The target is an IPExxxVDY family protein from Spirosomataceae.

Target sequence: MILDYLPEINNFGEKLIRLYDFDSKQAMAFAKVLKKVVIEDLQVLDLSTLDFIEKKNCNLILRLSYEDEGIRTNNEETFYCDLTLDSFVKMLELIRPFCTKETRSHQHLYDIDTPIDFLFSPLGTWDMEF

Starting minibinder: MITLEELKEKLRKMAEYYEGDPEFIERVIAIHIKFFEENGDFSEDEFKEKYKDDPEARKAGKMYSIFKLMQ

A model of the two together, with the target as the first chain:
Amino acid sequence: MILDYLPEINNFGEKLIRLYDFDSKQAMAFAKVLKKVVIEDLQVLDLSTLDFIEKKNCNLILRLSYEDEGIRTNNEETFYCDLTLDSFVKMLELIRPFCTKETRSHQHLYDIDTPIDFLFSPLGTWDMEF
Amino acid sequence: MITLEELKEKLRKMAEYYEGDPEFIERVIAIHIKFFEENGDFSEDEFKEKYKDDPEARKAGKMYSIFKLMQ
Repeated sequence: MILDYLPEINNFGEKLIRLYDFDSKQAMAFAKVLKKVVIEDLQVLDLSTLDFIEKKNCNLILRLSYEDEGIRTNNEETFYCDLTLDSFVKMLELIRPFCTKETRSHQHLYDIDTPIDFLFSPLGTWDMEF
Repeated sequence: MITLEELKEKLRKMAEYYEGDPEFIERVIAIHIKFFEENGDFSEDEFKEKYKDDPEARKAGKMYSIFKLMQ
């Protein structure tokens, strides 16, 4: 599973954080950690602590917040995903289909109206059309 | 310059690209087609300017940009 940041997806200042190039086992590993750390234990999840995640050009930290703020950064190196508990529960439900079978579609992990989207993309779905 | 038929084919491929609620995906397609029909052409720049105050249309435009980036 690879974590990266795309600072320019168009000419409108829109940006993307991705978790990509994963199989169903890695999706399950992420789902279990998200459930245990953020949802059950109400703790901060730093993705750099997960050995199945390769960081390309950024780090992502998941935090509980009173409001859904989405992904933000001050330095384009470390990103904070600040969501309510309900939104992290919804994120877990969006991940579950990827845990039981190899899915070929992409999923936005939240629908917060911010410049930075959060995309979940299985192995073999980002490259050229085959 | 893109034709309406070329835009429809891109939108059909884009619909297969995303997981999501089928009714929402159909609205994403519909707003792009409506834009083309009203303006006689399609440009992401003009689409985003026209719908800059519509949260659902902004999301639709982002989905098209992401899909296009991966092509």

All structures and outcomes here come from computational prediction, and none is measured.

## Round 1

Q: Binder R58 forms a salt bridge with target D113, while the binder's terminal Q71 has no lasting contact. True or false: R58→Y + Q71→I costs predicted binding.

A: True, a great deal, and the starting design stays. The variant cannot be placed reliably on the target. Losing the charge pair is a plausible cause, though the mutations are not tested separately.

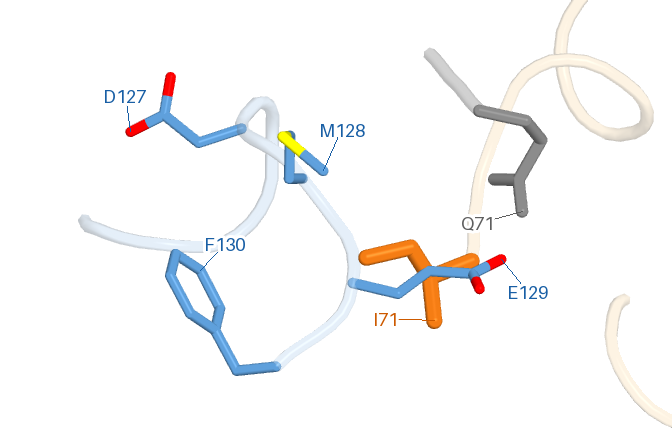
Q71→I laid onto the earlier pose near target M128 and F130, with the old side chain gray, the new one orange and target residues blue. These views use one predicted model apiece and draw its polar contacts as dashes; only those that persist from model to model count as bonds in the text.

## Round 2

Q: Binder loop residue Y18 rests against target H106 and H108, and R58 in helix 4 pairs with target D113. Does Y18→F + R58→V improve modelled binding?

A: No, it becomes far worse, and both are dropped. No dependable complex emerges. The salt bridge is again a suspect, but removing the tyrosine hydroxyl may also matter.

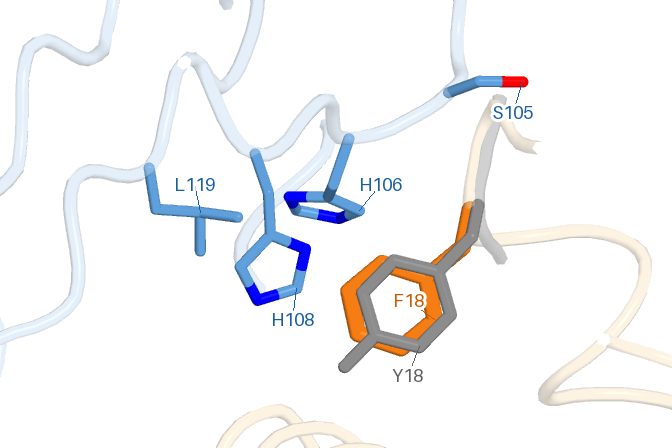
Y18→F beside target H106 and H108.

## Round 3

Q: L69, in binder helix 4, touches target I9 and W126. Does L69→I improve or worsen predicted binding?

A: It worsens it, so leucine stays. Isoleucine keeps both partners. Elsewhere, binder K59 gains a salt bridge to target D111, and binder Y18 loses target H106. Branching nearer the backbone may shift how the helix sits.

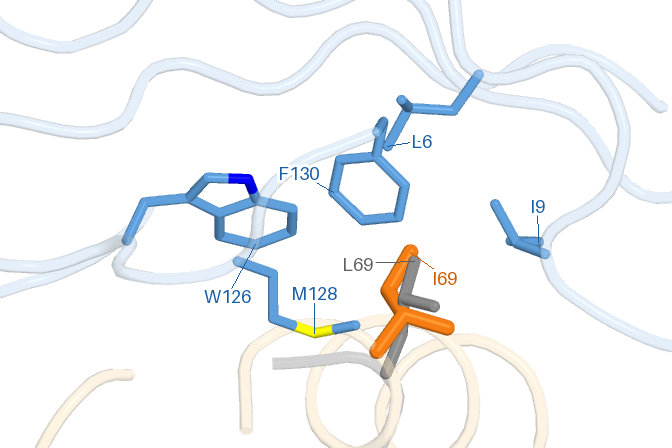
L69→I near target I9 and W126.

## Round 4

Q: Binder loop residue E19 lies against target F98, S105 and Q107, hydrogen-bonding to S105 and, backbone to backbone, to H106. Is binding expected to get worse or better with E19→Y?

A: Far worse, most likely, and the mutation is discarded. The model finds no convincing arrangement. Perhaps a bulky, rigid ring fits poorly where a flexible chain lay.

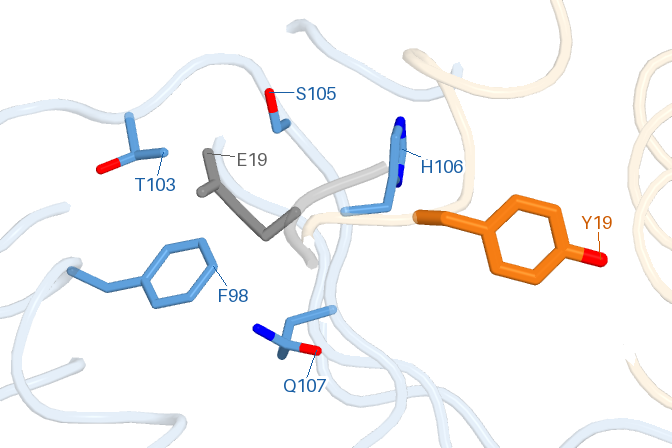
E19→Y laid onto the earlier pose near target F98, S105 and Q107.

## Round 5

Q: Y17, in binder helix 1, leans on target H106 and shares a backbone hydrogen bond with it. True or false: Y17→L weakens predicted binding.

A: False; predicted binding improves, making this the best design so far. Leucine keeps the backbone bond and gives up the packing. A smaller side chain may let the backbones settle more comfortably, though the contacts alone do not explain the gain.

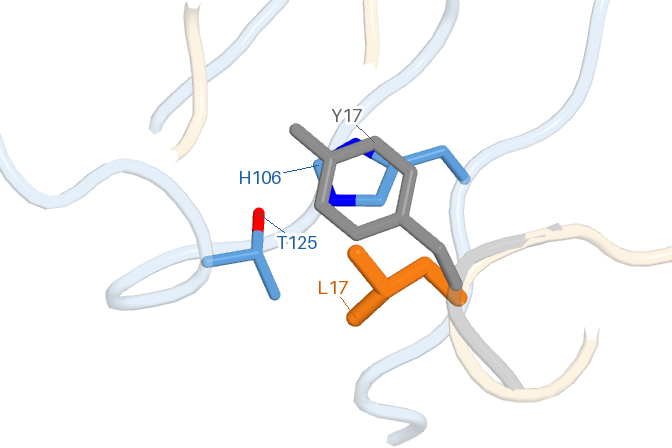
Y17→L beside target H106 and T125.

## Round 6

Q: K13 in binder helix 1 has no stable partner. Binder E19 now touches target S105, H106 and Q107, with both hydrogen bonds intact. Is K13→S + E19→R predicted to make the binder stick better?

A: Yes, and both are carried forward. S13 makes no lasting contact. R19 keeps the backbone bond, loses the S105 hydrogen bond and lies against target P97, F98 and Q107. Its long stem may suit the nonpolar proline and phenylalanine, but neither mutation can be credited alone.

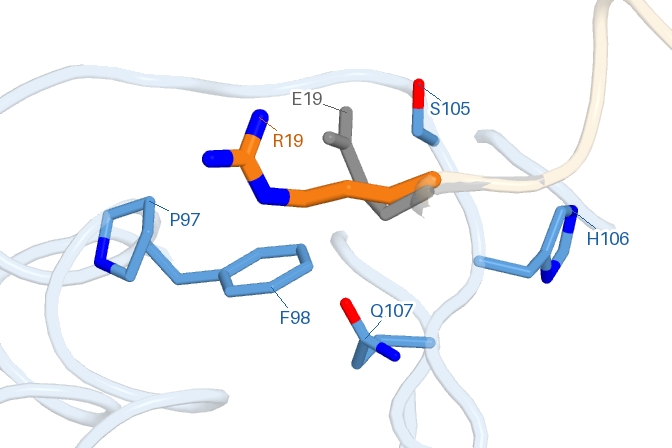
E19→R near target P97, F98 and Q107.

## Round 7

Q: Binder S13 has no regular contact, while K48 in helix 3 touches target F12 and forms a salt bridge with target E14. Does S13→K + K48→L improve or worsen computed binding?

A: It worsens it, and neither is kept. K13 finds no partner, L48 meets target N10 and F12, and binder E49 also reaches F12. The added packing probably fails to replace the charge pair, although position 13 could contribute.

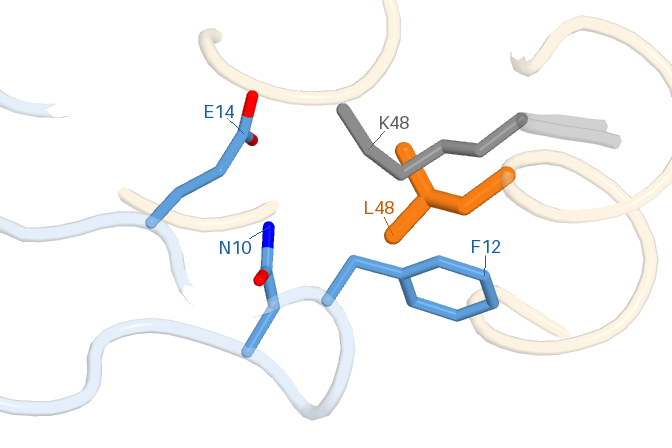
K48→L among target N10, F12 and E14.

## Round 8

Q: In binder helix 4, K59 grazes target D111, and M70 nestles against target H106 and W126. Does predicted binding get worse or better with K59→D + M70→V?

A: Far worse, so the best design so far stands. No trustworthy placement results. Aspartate may repel target D111, and valine may be too short to fill methionine's space.

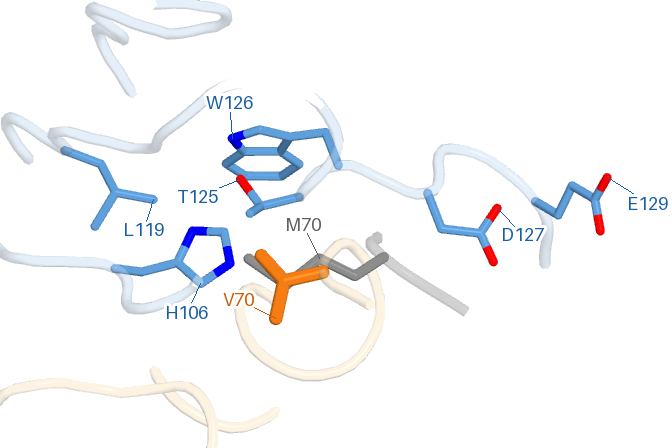
M70→V near target H106 and W126.

## Round 9

Q: Binder Y18 and M70 both touch target H106, and also target H108 and W126 respectively. True or false: Y18→L + M70→R reduces modelled binding.

A: True, sharply, and the pair is dropped. The complex is too uncertain to read contacts from. Removing an aromatic ring or burying a charge beside tryptophan could each be responsible.

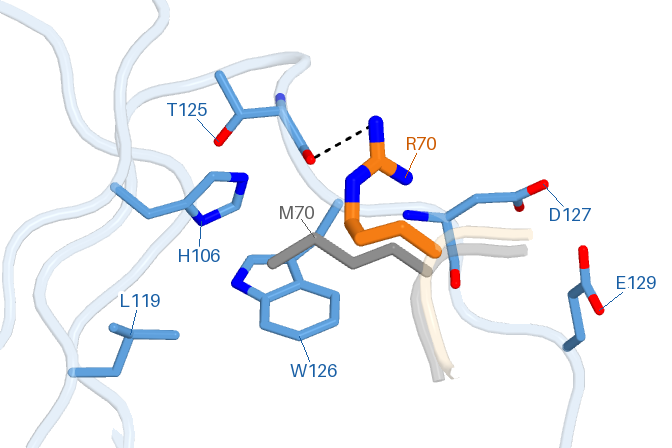
M70→R near target H106, L119 and W126.

## Round 10

Q: D45 in binder helix 3 touches target F12. K62 in binder helix 4 contacts target E14, hydrogen-bonds to the T114 backbone and forms a salt bridge with D117. Does D45→F + K62→S strengthen predicted binding?

A: No, it falls steeply, and both are rejected. The model settles on no reliable complex. Serine lacks lysine's reach and charge, a likely cause, although the new phenylalanine may share the blame.

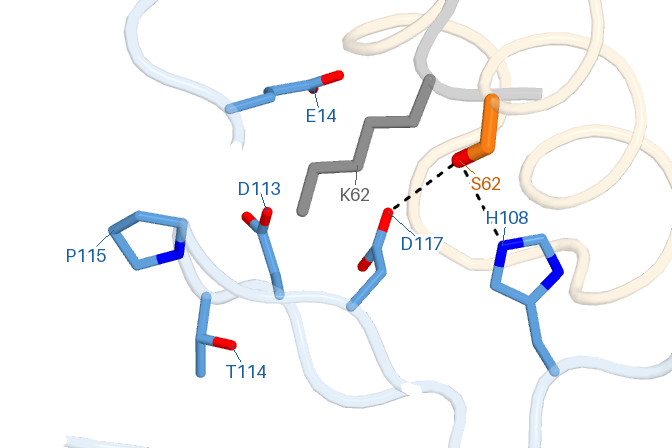
K62→S near target E14, T114 and D117.

## Round 11

Q: Binder L69 sits against target I9 and W126, while binder Q71 has no consistent partner. Does L69→I + Q71→V improve or worsen expected binding?

A: It worsens it greatly, and neither is retained. The binder's placement is uncertain. L69→I already hurts alone in round 3; the larger drop could reflect valine or the mutations adopted since.

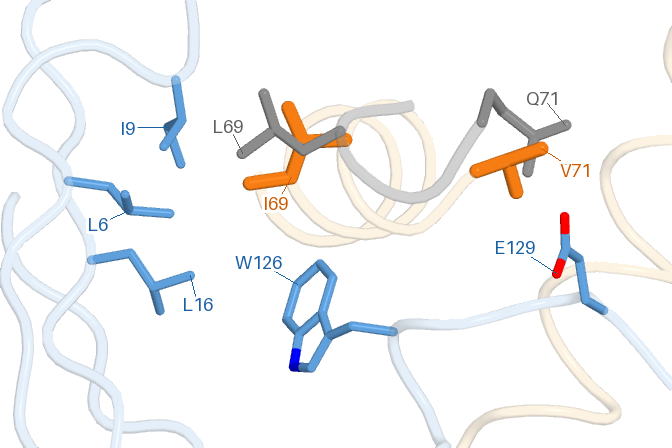
L69→I + Q71→V near target I9, W126 and E129.

## Round 12

Q: Binder L17 shares a backbone hydrogen bond with target H106, and its neighbour Y18 touches target H106 and H108. Does computed binding get worse or better with L17→I + Y18→L?

A: Far worse, so both are set aside. I17 keeps the backbone bond, but L18 reaches only H106. Binder R19 trades target P97 and F98 for S105, binder I66 trades target L16 for D117, and binder K59 meets target D113. The tyrosine may help seat the whole interface, though its effect is not isolated.

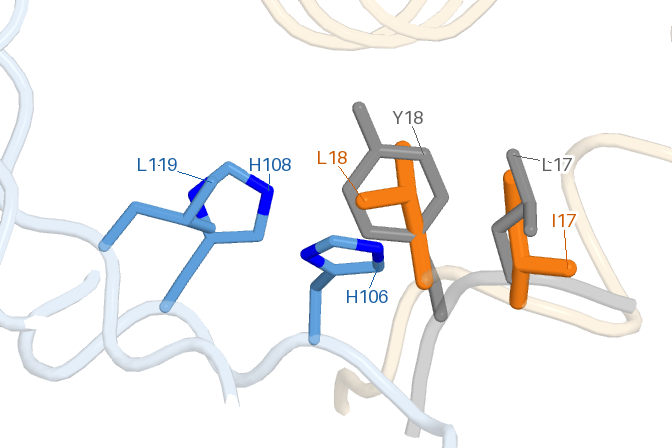
L17→I + Y18→L beside target H106 and H108.

## Round 13

Q: Binder R19 contacts target P97, F98, Q107 and the H106 backbone, while binder R58 pairs with target D113. True or false: R19→H + R58→H costs predicted binding.

A: True, heavily, and both arginines stay. No credible docking appears. Histidine is shorter and mostly neutral, so it may supply neither the reach at 19 nor the charge at 58.

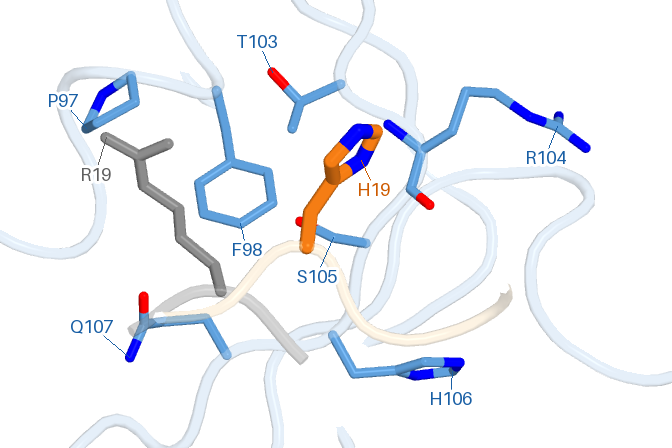
R19→H near target P97, F98 and Q107.

## Round 14

Q: Binder L17 holds target H106 only through its backbone. Is L17→F expected to make the binder stick better?

A: No, predicted binding is worse, and leucine remains. F17 keeps the hydrogen bond and presses against H106, while binder I66 loses target W126 and gains D117. Both tyrosine and phenylalanine trail leucine, suggesting that a ring fits less well here.

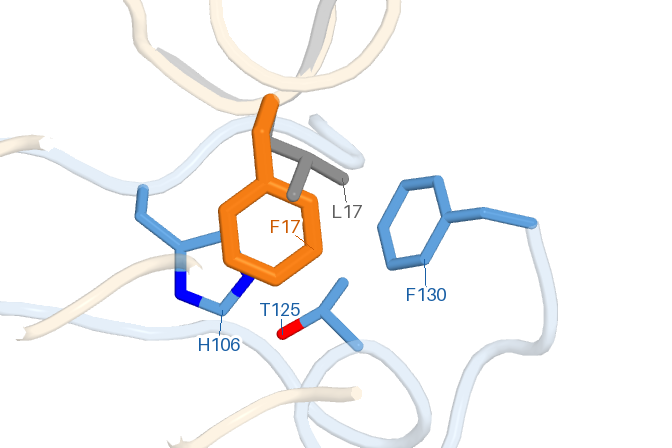
L17→F near target H106, T125 and F130.

## Round 15

Q: Binder S13 lacks a steady partner, and binder M70 lies against target H106 and W126. Does S13→K + M70→H improve or worsen modelled binding?

A: It improves it, giving a new best design so far. H70 hydrogen-bonds to target H106 and the M128 backbone, and touches W126 and F130. Binder K13 also reaches F130, binder L17 gains packing with target H106, M128 and F130, and binder I66 loses target I9. Histidine's compact polar ring may help gather the target's tail against the binder, though lysine may contribute too.

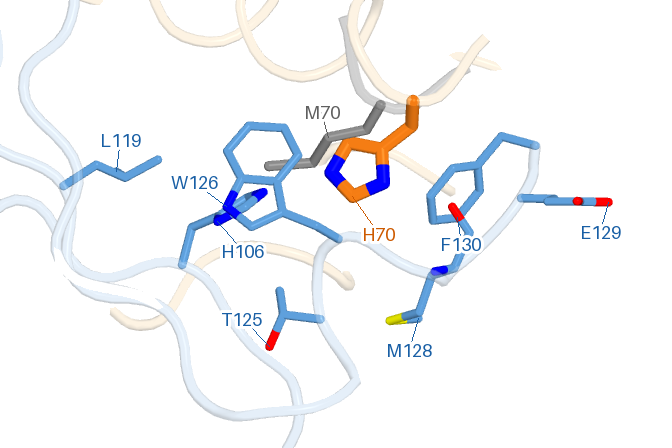
M70→H among target H106, W126, M128 and F130.

## Round 16

Q: E44, in binder helix 3, only brushes target N10. Does predicted binding get worse or better with E44→A?

A: Worse, most likely, so glutamate stays. Alanine makes no lasting contact, and binder S65 loses its touch on target I9. These small changes do not clearly explain the result.

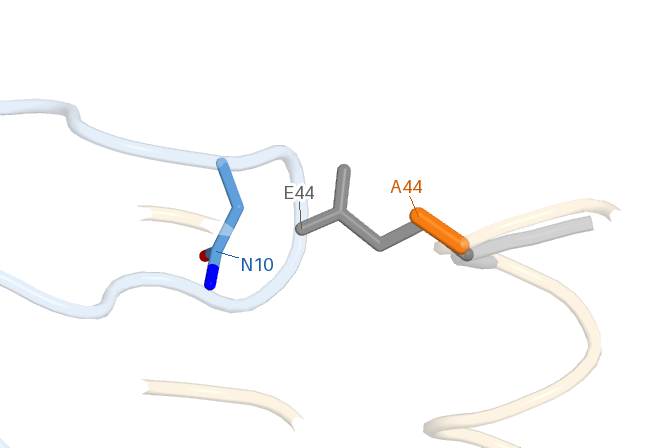
E44→A near target N10.

## What the target wants

The best design overall comes from round 15. It carries Y17→L + E19→R + M70→H, with K13 restored, and is predicted to bind far better than the start.

Final sequence: MITLEELKEKLRKMAELYRGDPEFIERVIAIHIKFFEENGDFSEDEFKEKYKDDPEARKAGKMYSIFKLHQ

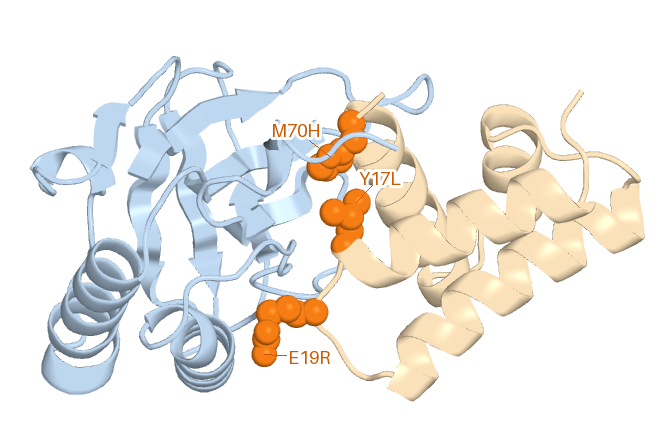
The final complex, with the target pale blue, the binder pale orange and side chains that differ from the start as orange spheres.

The predictions favor a binder that surrounds target H106, with backbone hydrogen bonds from positions 17 and 19. They prefer leucine at 17, tyrosine at 18 against target H106 and H108, and a long, flexible arginine at 19 reaching target P97 and F98. Histidine at 70, together with lysine at 13, suits the target's tail, while binder I66 and L69 cover the nonpolar target residues I9, L16 and W126.

They also favor positive side chains at binder 48, 58 and 62, facing target E14, D113 and D117 respectively. Single mutations argue against aromatic rings at binder 17, tyrosine at 19, isoleucine at 69 and alanine at 44. Paired mutations suggest, less directly, that a binder should avoid breaking the salt bridges, replacing Y18, or putting valine or arginine at 70.